# Greasy Grooves and Arginine Rims: Designing a Binder for a Lophotrochozoan GST Domain

The target is a GST C-terminal domain-containing protein from Lophotrochozoa, and the binder is a 66-residue minibinder. The site poses a mixed chemical problem: a greasy groove between helices, a rim rich in arginine, and an exposed strand whose backbone is open to pairing. A binder has to satisfy all three at once. All the structures and binding effects described here are computed, and none has been measured.

Target sequence: MLSCRESNFCLAQTPVCCKYLGKEFGLYPDKEEEVWYADVLNTTIHDFFGEGRLVFHGRGFTESYYTQKEETQPYIDWFKKERFAKWMGTLERCLAANNGGHGFAIGDKLTYVDLALLQVLRGVESSFPDTYSEQINNFPLLKAHRSRIESRPNLQAYFKSGRSRPMEGNSMM

Starting binder: MRRRRFRRFRRRLERLARRLDREGLPYSWALNLLEIIDDAVFGDDDPDVPIEPVLLDDGDVMLIVP

A model of the two together, with the target as the first chain:
Amino acid sequence: MLSCRESNFCLAQTPVCCKYLGKEFGLYPDKEEEVWYADVLNTTIHDFFGEGRLVFHGRGFTESYYTQKEETQPYIDWFKKERFAKWMGTLERCLAANNGGHGFAIGDKLTYVDLALLQVLRGVESSFPDTYSEQINNFPLLKAHRSRIESRPNLQAYFKSGRSRPMEGNSMM
Amino acid sequence: MRRRRFRRFRRRLERLARRLDREGLPYSWALNLLEIIDDAVFGDDDPDVPIEPVLLDDGDVMLIVP
């Protein structure tokens, strides 16, 4: 591991890093109870991402999916059949719980959780494009939320910039 | 060499992404999420954010905050 100098502050765990940036960048809930709801949703999103990694990397955690395709196929089939809809339904209910799902994931403003949610939806669409296409209309709040977040001018510019690489071969594939 | 300043946070993220390209490695979901957070806030603005992102060999990220 990288060693920290005495004056450095080192954060590991991607969800913790995202929360830290959320606080630093003003993408953080105003109310204490909303902080707890954001923690719950953020950890749920990253658990979803974690299962997605295992779907494609169950034999060798840090090895290419392409060297373990046969070993991982049974979990891939089961995930598409059983787990995908359960994860999406959980996230849909989380959105519904906040102002009927018509705004942000937490409270009344953009937080880092809205961006994490966008990213996991992009990840599962990339890894399971047919399943996503077949099922996304069963989760209308997620579909609409993604569209609202993606339509923000800053994110439109980002996705057109060429800095947004295809997500093939990442932890979802 | 001596002019190689610490680049702004976005430029450091871009450097990591380019390293993955050069090495033929898959693009990191976690790295991409950090890019999305940064771009959502700052857009065309690229302020000096003195945070160093580190990409781990398992695809996760760390942050070093001075």
């Amino acid at each position: 591991m990288l060693s920290c100098r005495e004056s450095n502050f080192c954060l590991a765990q991607t969800p913790v890093c995202c929360k830290y940036l959320g606080k630093e960048f003003g993408l953080y809930p105003d109310k204490e109870e909303e902080v707890w709801y954001a923690d719950v949703l953020n950890t749920t999103i990253h658990d979803f991402f974690g299962e997605g990694r295992l779907v494609f990397h169950g034999r060798g955690f840090t090895e290419s999916y392409y060297t373990q395709k046969e070993e991982t196929q049974p979990y891939i089939d089961w995930f598409k059949k059983e787990r995908f809809a359960k994860w999406m339904g959980t996230l849909e209910r989380c959105l519904a719980a906040n102002n009927g799902g018509h705004g942000f994931a937490i409270g009344d403003k953009l937080t880092y959780v809205d961006l994490a949610l966008l990213q996991v939806l992009r990840g599962v669409e990339s890894s399971f494009p047919d399943t996503y296409s077949e099922q996304i209309n069963n989760f209308p709040l997620l579909k609409a939320h993604r569209s609202r977040i993606e339509s923000r001018p800053n994110l439109q510019a980002y996705f057109k910039s060429g800095r947004s690489r295809p997500m093939e071969g990442n932890s979802m594939m | 060499m001596r002019r190689r300043r610490f680049r702004r946070f976005r430029r450091r993220l871009e450097r990591l992404a380019r390293r993955l390209d050069r090495e033929g490695l898959p693009y990191s979901w976690a790295l991409n999420l950090l890019e999305i957070i940064d771009d959502a806030v700052f857009g065309d603005d690229d302020p000096d954010v003195p945070i160093e992102p580190v990409l781990l060999d398992d695809g996760d990220v760390m942050l070093i905050v001075p």

In the starting model, the binder's helix 2 (roughly residues 28 to 42) lies in the groove formed by the target's C18, F25 and L115. Its helix 1 runs past the target's R163 and R165, and its strand 2 pairs with the target strand at F9 to L11.

## Helix 2 along the arginine rim

The first variant changes N to R at position 32 and D to E at position 39, both on helix 2. N32 hydrogen-bonds the target's Q119, R122 and Y158; D39 touches Y158 and forms a salt bridge with R163. The variant is predicted to bind more tightly and becomes the running best. R32 now hydrogen-bonds the backbone of the target's R165, despite sitting near two arginines, while E39 keeps its salt bridge. The longer side chains may simply reach further, though the pair is never separated.

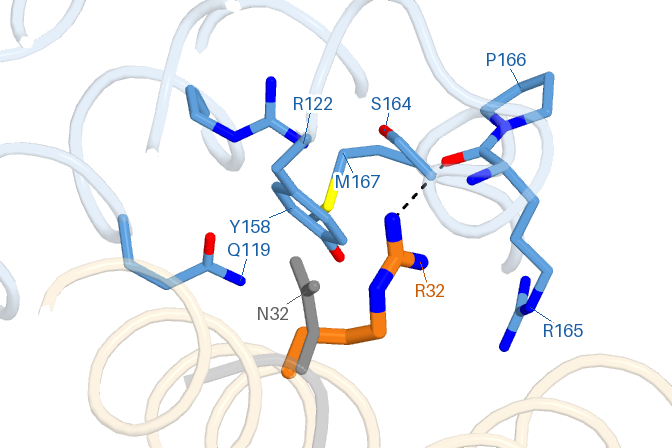
N32R on the binder, old side chain gray, new one orange, with target residues including Q119, R122, Y158 and R165 in blue. Only one of the repeated predictions is pictured each time, with dashes for its possible hydrogen bonds; a bond that most other predictions lack is treated as absent in the text.

The next variant combines D to E at position 21, W to F at position 29 and R to E at position 32. D21 has a salt bridge with the target's R165; W29 covers F49, G123 and several methionines, and its backbone hydrogen-bonds Q119 and M173; R32 holds the R165 backbone. By the model, this variant is less likely to bind. E21 keeps its salt bridge and E32 gains one with R122, but F29 loses both backbone hydrogen bonds, which may outweigh the gains.

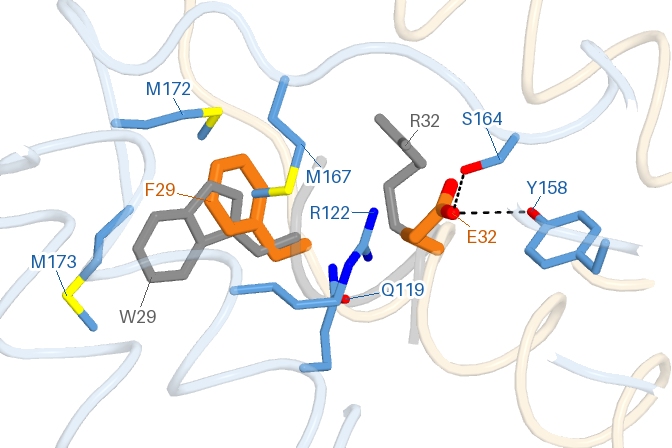
W29F and R32E, with the target's Q119, R122, Y158, M167, M172 and M173.

## The groove, the first helix and the loops

Here I becomes D at position 37, A becomes Y at position 40, and D becomes Q at position 58. I37 sits among the target's C18, L21, F25 and L115; A40 fits against L115 and L155; D58, in a loop, only grazes R53 and T62. Predicted binding is much weaker, and the model cannot place the variant reliably, so there are no new contacts to read. An acid among greasy side chains is a likely problem, but the three changes arrive together.

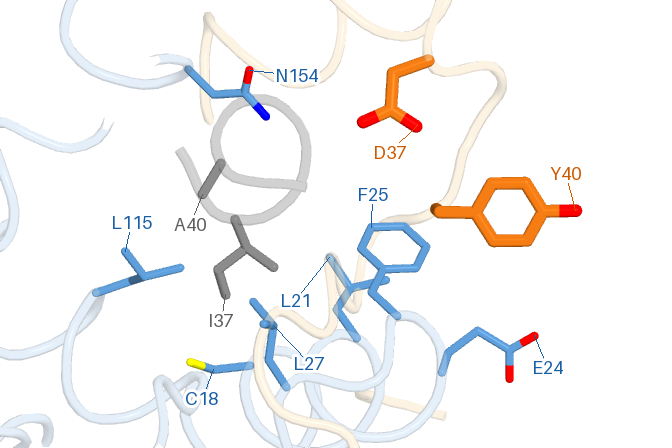
I37D and A40Y, laid onto the earlier design's pose, with the target's C18, L21, F25, L115 and N154.

Another variant takes R to H at position 18, I to L at position 51 and D to L at position 58. R18, on helix 1, lies against the target's R165; I51 makes marginal contact with Y20 and L21; D58 is again the loop acid near R53. Predicted affinity is far lower. H18 still touches R165, L51 has no lasting contact, and L58 now rests on T14 and C17. Losing a negative charge near R53 may hurt, but the contacts don't settle which change matters.

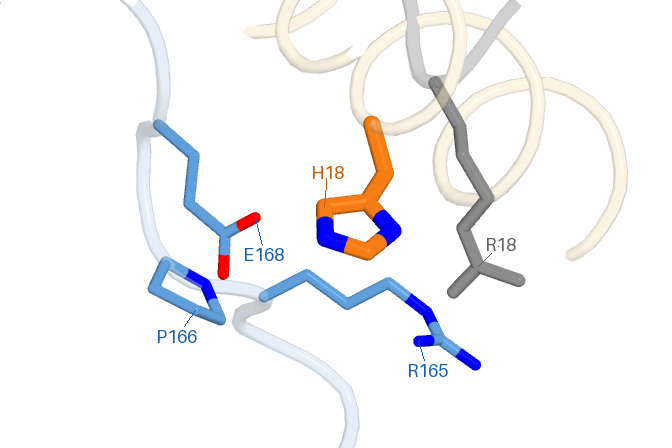
R18H, with the target's R165, P166 and E168.

Next come F to M at position 9 and G to Y at position 24. F9, on helix 1, covers the target's L21, and G24, in the loop after it, pairs backbone to backbone with Y65. The variant is predicted to bind worse. Neither new residue holds a stable contact, and the Y65 pairing disappears. A bulky side chain probably fits poorly where glycine lets the chains come close.

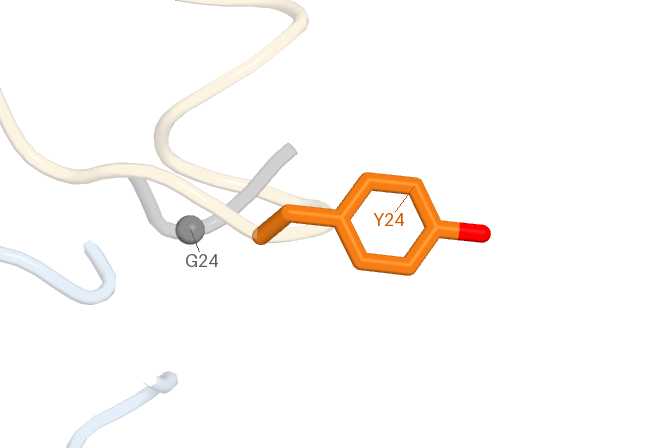
G24Y, with the old binder laid onto the new pose; no target residue is close enough to be drawn.

## Strand 2 and the groove floor

This variant carries R to E at position 22, L to S at position 63 and I to H at position 64. R22 hardly meets the target's Y66. On strand 2, L63 pairs with the L11 backbone and covers C17 and L21, while I64 sits on N8 and C10. The model expects far weaker binding and gives no dependable pose. Replacing two greasy strand residues with polar ones is a plausible cause.

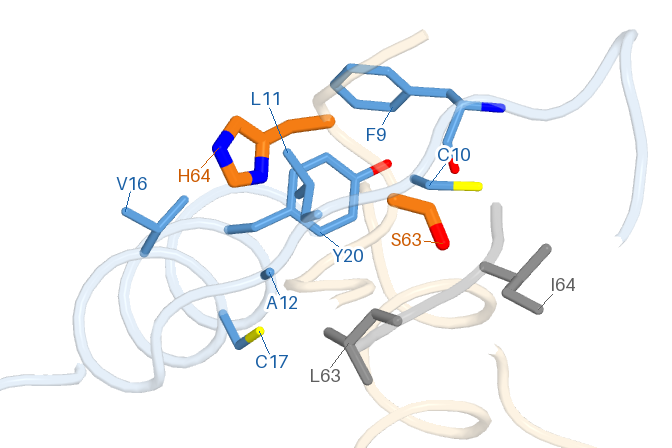
L63S and I64H, laid onto the earlier design's pose, with the target's F9, C10, L11, C17 and Y20.

Position 21 then goes from D to E again, alongside L to F at position 63. D21 bridges to the target's R165 and its backbone hydrogen-bonds Y66; L63 makes the contacts just described. Predicted binding is about unchanged, so the running best stays. E21 keeps both interactions, and F63 keeps the L11 pairing while adding contact with Y20. Each substitution preserves the character of the original, acidic or greasy.

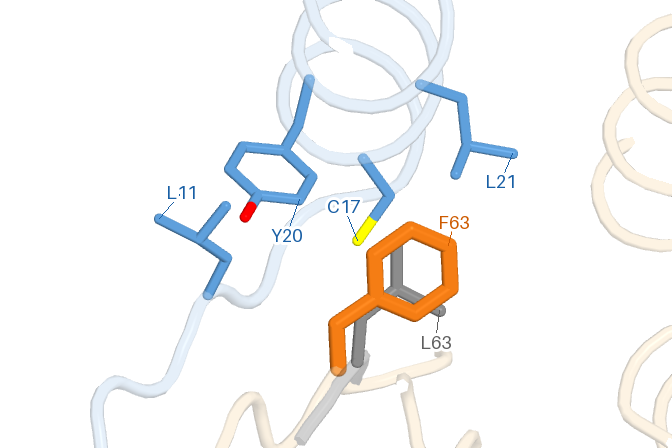
L63F, with the target's L11, C17, Y20 and L21.

The following variant puts K for A at position 40 and M for V at position 61. A40 nestles against the target's L115 and L155, its backbone hydrogen-bonded to N154; V61, on strand 2, touches T14. It is much less likely to bind, by the model, and again no pose can be trusted. A long, charged side chain is a poor match for two leucines, although V61M cannot be excluded.

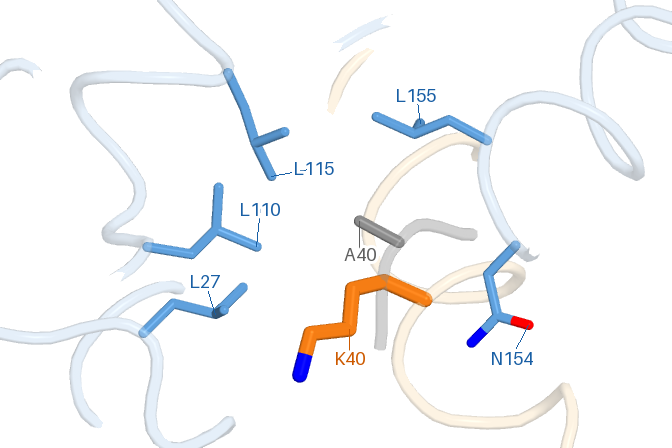
A40K, with the target's L27, L110, L115, N154 and L155.

## The turn into helix 2 and its two faces

Three substitutions come next: L to R at position 25, E to S at position 35 and D to E at position 57. L25 lies on the target's S64, E35 hydrogen-bonds Y158, and D57 touches nothing. Predicted affinity is essentially the same, and the running best is kept. R25 brushes H57, T62, S64 and S171, S35 only skims Y158, and E57 remains free. These edge contacts seem to contribute little.

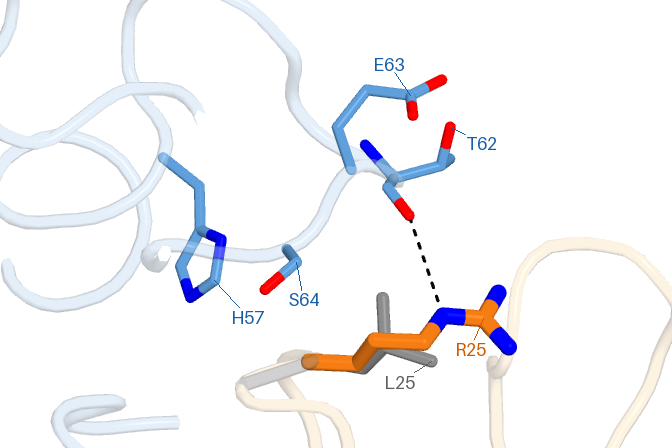
L25R, with the target's H57, T62, E63 and S64.

Position 32 changes again, R to L, together with G to L at position 59. R32 hydrogen-bonds the backbone of the target's R165; G59, on strand 2, has no contact. This variant is predicted to bind more weakly. L32 reaches only M167, while L59 rests on F61. Leucine cannot replace the lost hydrogen bond, a likely part of the cost.

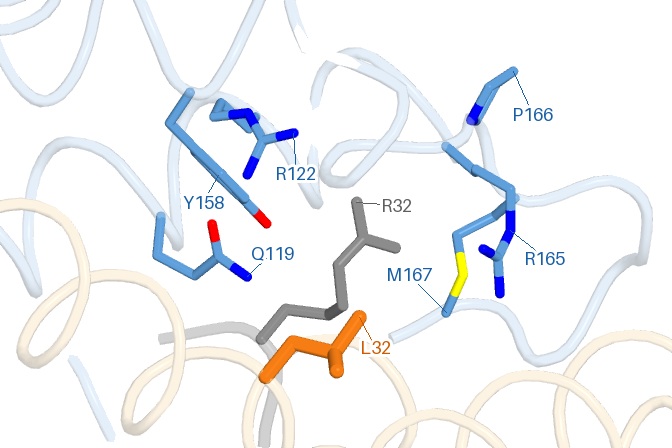
R32L, with the target's Q119, R122, Y158, R165 and M167.

On helix 2, A becomes S at position 30 and A becomes V at position 40. A30 touches the target's T14, and A40 fills its place beside L115 and L155. The model sees no real difference, and the running best stands. S30 adds a hydrogen bond to R53, while V40 keeps every A40 contact. Valine is still small and greasy, which probably explains why it is tolerated.

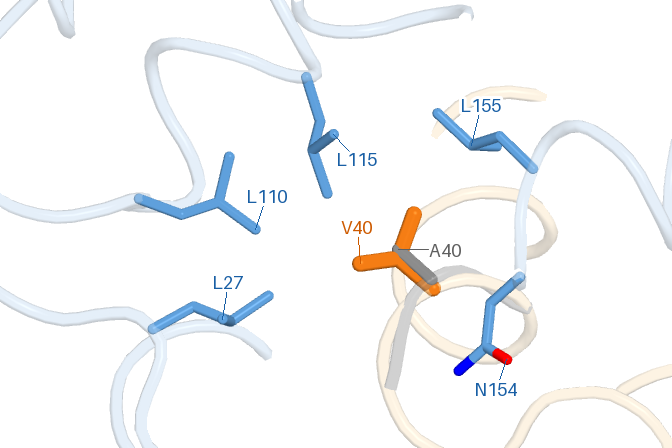
A40V, with the target's L27, L110, L115, N154 and L155.

A further variant joins L to R at position 25, Y to I at position 27 and F to P at position 42. L25 sits on the target's S64; Y27 touches T14, R53 and M173, hydrogen-bonding R53 and pairing with the M173 backbone; F42 covers F25. Predicted binding is weaker. R25 still meets S64, but I27 and P42 have only marginal contacts. Isoleucine cannot make tyrosine's side-chain hydrogen bond, and proline in a helix may add to the loss.

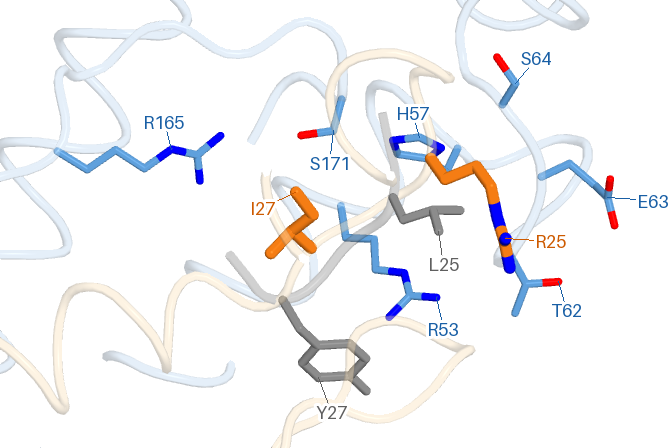
L25R and Y27I, with the target's R53, H57, T62, S64 and R165.

## Strand 2 and position 29

Now D goes to A at position 57 and L to Y at position 63. D57 is free of the target, while L63 pairs with L11 and covers the target's C17 and L21. The variant is predicted to bind worse. A57 stays free, and Y63 barely reaches L11, with the pairing gone. Since phenylalanine is tolerated here in one pairing, the added hydroxyl may be what suits the greasy surroundings poorly.

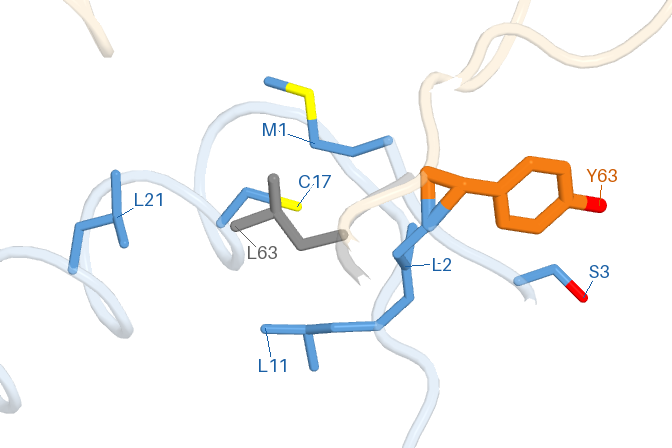
L63Y, with the target's M1, L2, L11, C17 and L21.

The next pair is W to I at position 29 and A to L at position 40. W29 covers the target's F49, G123 and methionines, with backbone hydrogen bonds to Q119 and M173; A40 sits by L115 and L155. Predicted affinity falls sharply, and the binder shifts in its pose. L40 retains its contacts, but I29 keeps only F49 and M173 and adds T14. Its backbone hydrogen bonds are gone, a probable contributor.

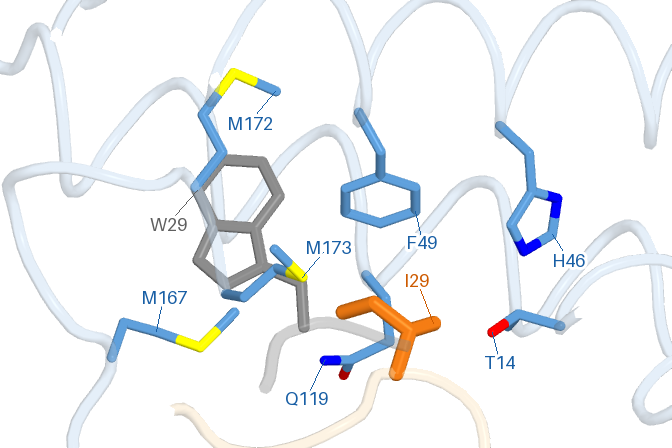
W29I, with the target's T14, F49, Q119, M167, M172 and M173.

Another variant has Y to V at position 27, W to R at position 29 and E to D at position 39. Y27 and W29 hold the target's M173 between them, and E39 bridges to R163. By the model, it binds more weakly. V27 merely grazes R165, R29 touches F49 and M173 without the backbone hydrogen bonds, and D39 keeps its salt bridge. The lost hydrogen bonds at the start of helix 2 are the likeliest reason.

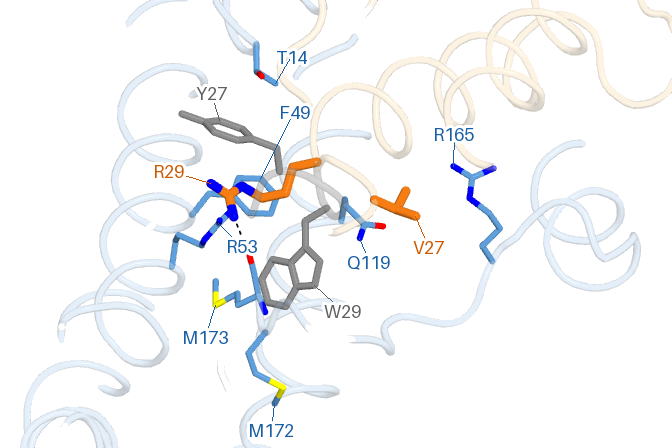
Y27V and W29R, with the target's T14, F49, R53, Q119 and M173.

Position 29 changes from W to S, with D to R at position 48 and V to I at position 65. W29 has the broad contacts already described, D48 touches nothing, and V65 pairs with the target's F9 backbone while covering F9 and Y20. This variant is predicted to bind better and becomes the running best. S29 gives up much surface but keeps both backbone hydrogen bonds and adds a side-chain one to Q119. R48 remains free, and I65 also reaches L11. Serine's small polar side chain may suit Q119, but the three effects are not separated.

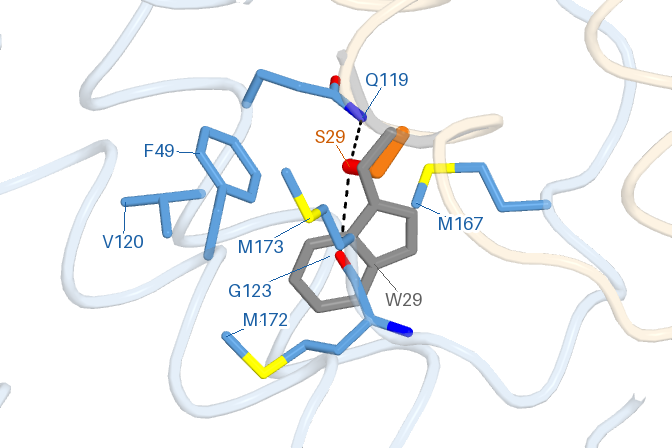
W29S, with the target's F49, Q119, G123, M167, M172 and M173.

## The two ends of strand 2

On this new background, L becomes F at position 63 and P becomes A at position 66. L63 pairs with the target's L11 and covers C17 and L21; P66 just meets N8. The variant is far less likely to bind, by the model. F63 holds only C17, and A66 has no steady contact. The pairing with L11 is lost, but why it survives in the earlier F63 variant and not here is unclear.

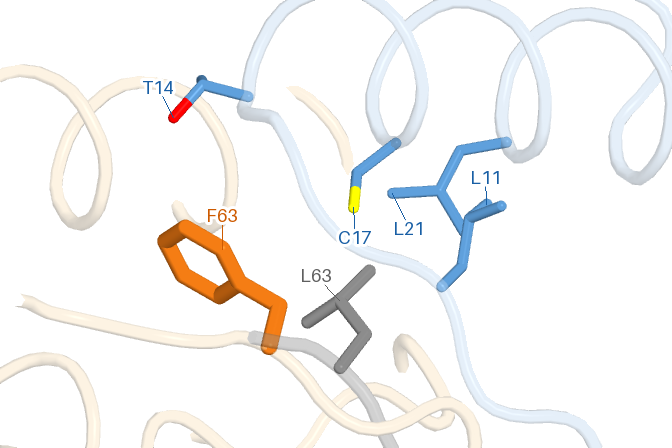
L63F, with the target's L11, T14, C17 and L21.

Then come E to M at position 35, D to N at position 60 and L to F at position 63. E35 hydrogen-bonds the target's Y158, D60 lies near Q13 and R53, and L63 is as before. Predicted binding is much weaker. M35 only skims Y158 and N60 rests on Q13, yet F63 keeps the L11 pairing and adds Y20. Two acids are lost near polar or positive partners, which may matter, though the size of the drop is not explained.

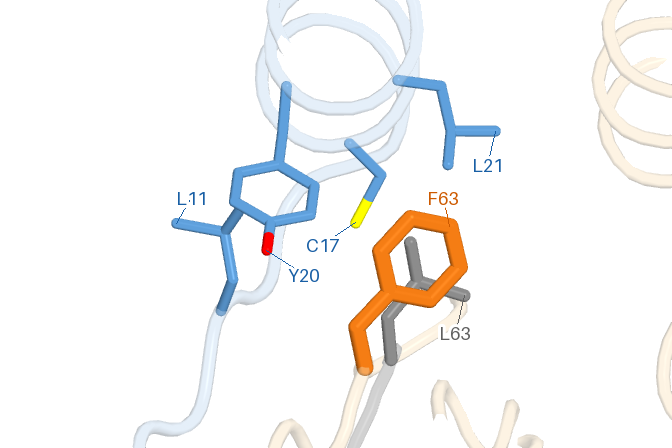
L63F, with the target's L11, C17, Y20 and L21.

The last variant has V to H at position 54 and I to L at position 65. V54 is clear of the target, and I65 pairs with F9 while covering the target's F9, L11 and Y20. It is predicted to bind worse. H54 stays clear and L65 reproduces every I65 contact, so the contacts offer no explanation.

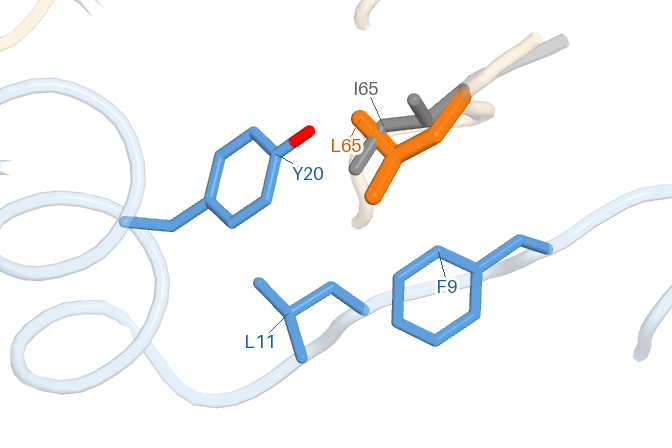
I65L, with the target's F9, L11 and Y20.

The overall best is therefore the W29S, D48R, V65I variant, which also carries N32R and D39E. It is predicted to bind better than the starting design.

Final binder: MRRRRFRRFRRRLERLARRLDREGLPYSSALRLLEIIDEAVFGDDDPRVPIEPVLLDDGDVMLIIP

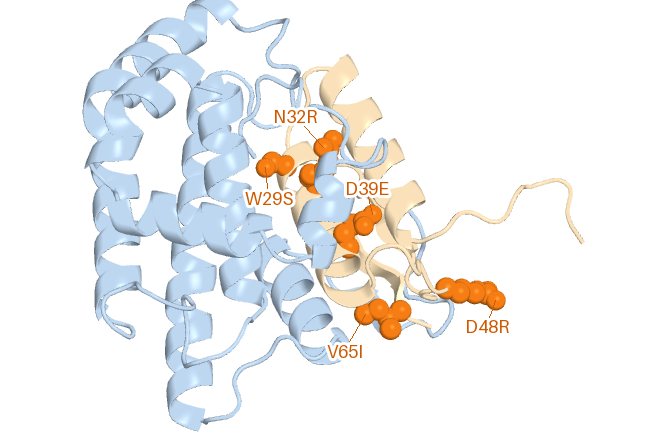
The whole final complex, target pale blue and binder pale orange, with the side chains that differ from the start as orange spheres.

## What this target wants from a binder

The predictions favor a greasy helix 2 set into the groove. I37 faces the target's C18, F25 and L115, and position 40 calls for something small: alanine or valine holds up, while tyrosine, lysine and leucine all appear in much weaker variants. On strand 2, positions 63 to 65 favor greasy side chains and intact backbone pairing with the target's F9 and L11. Leucine is the safest choice at 63, since phenylalanine gives mixed results.

Along the rim, the favored choices are arginine at 32, which can reach the R165 backbone, and glutamate at 39, which faces R163. Either acid seems workable at 21. At the start of helix 2, Y27 and a residue at 29 that keeps the backbone hydrogen bonds to Q119 and M173 look valuable; serine does this, whereas phenylalanine, isoleucine and arginine do not.

The predictions advise against charge in the groove, polar residues on strand 2, bulk at G24 and loss of the acid at 58. Position 25 looks more forgiving. Most of these lessons come from substitutions made together, so they are leanings to test one at a time.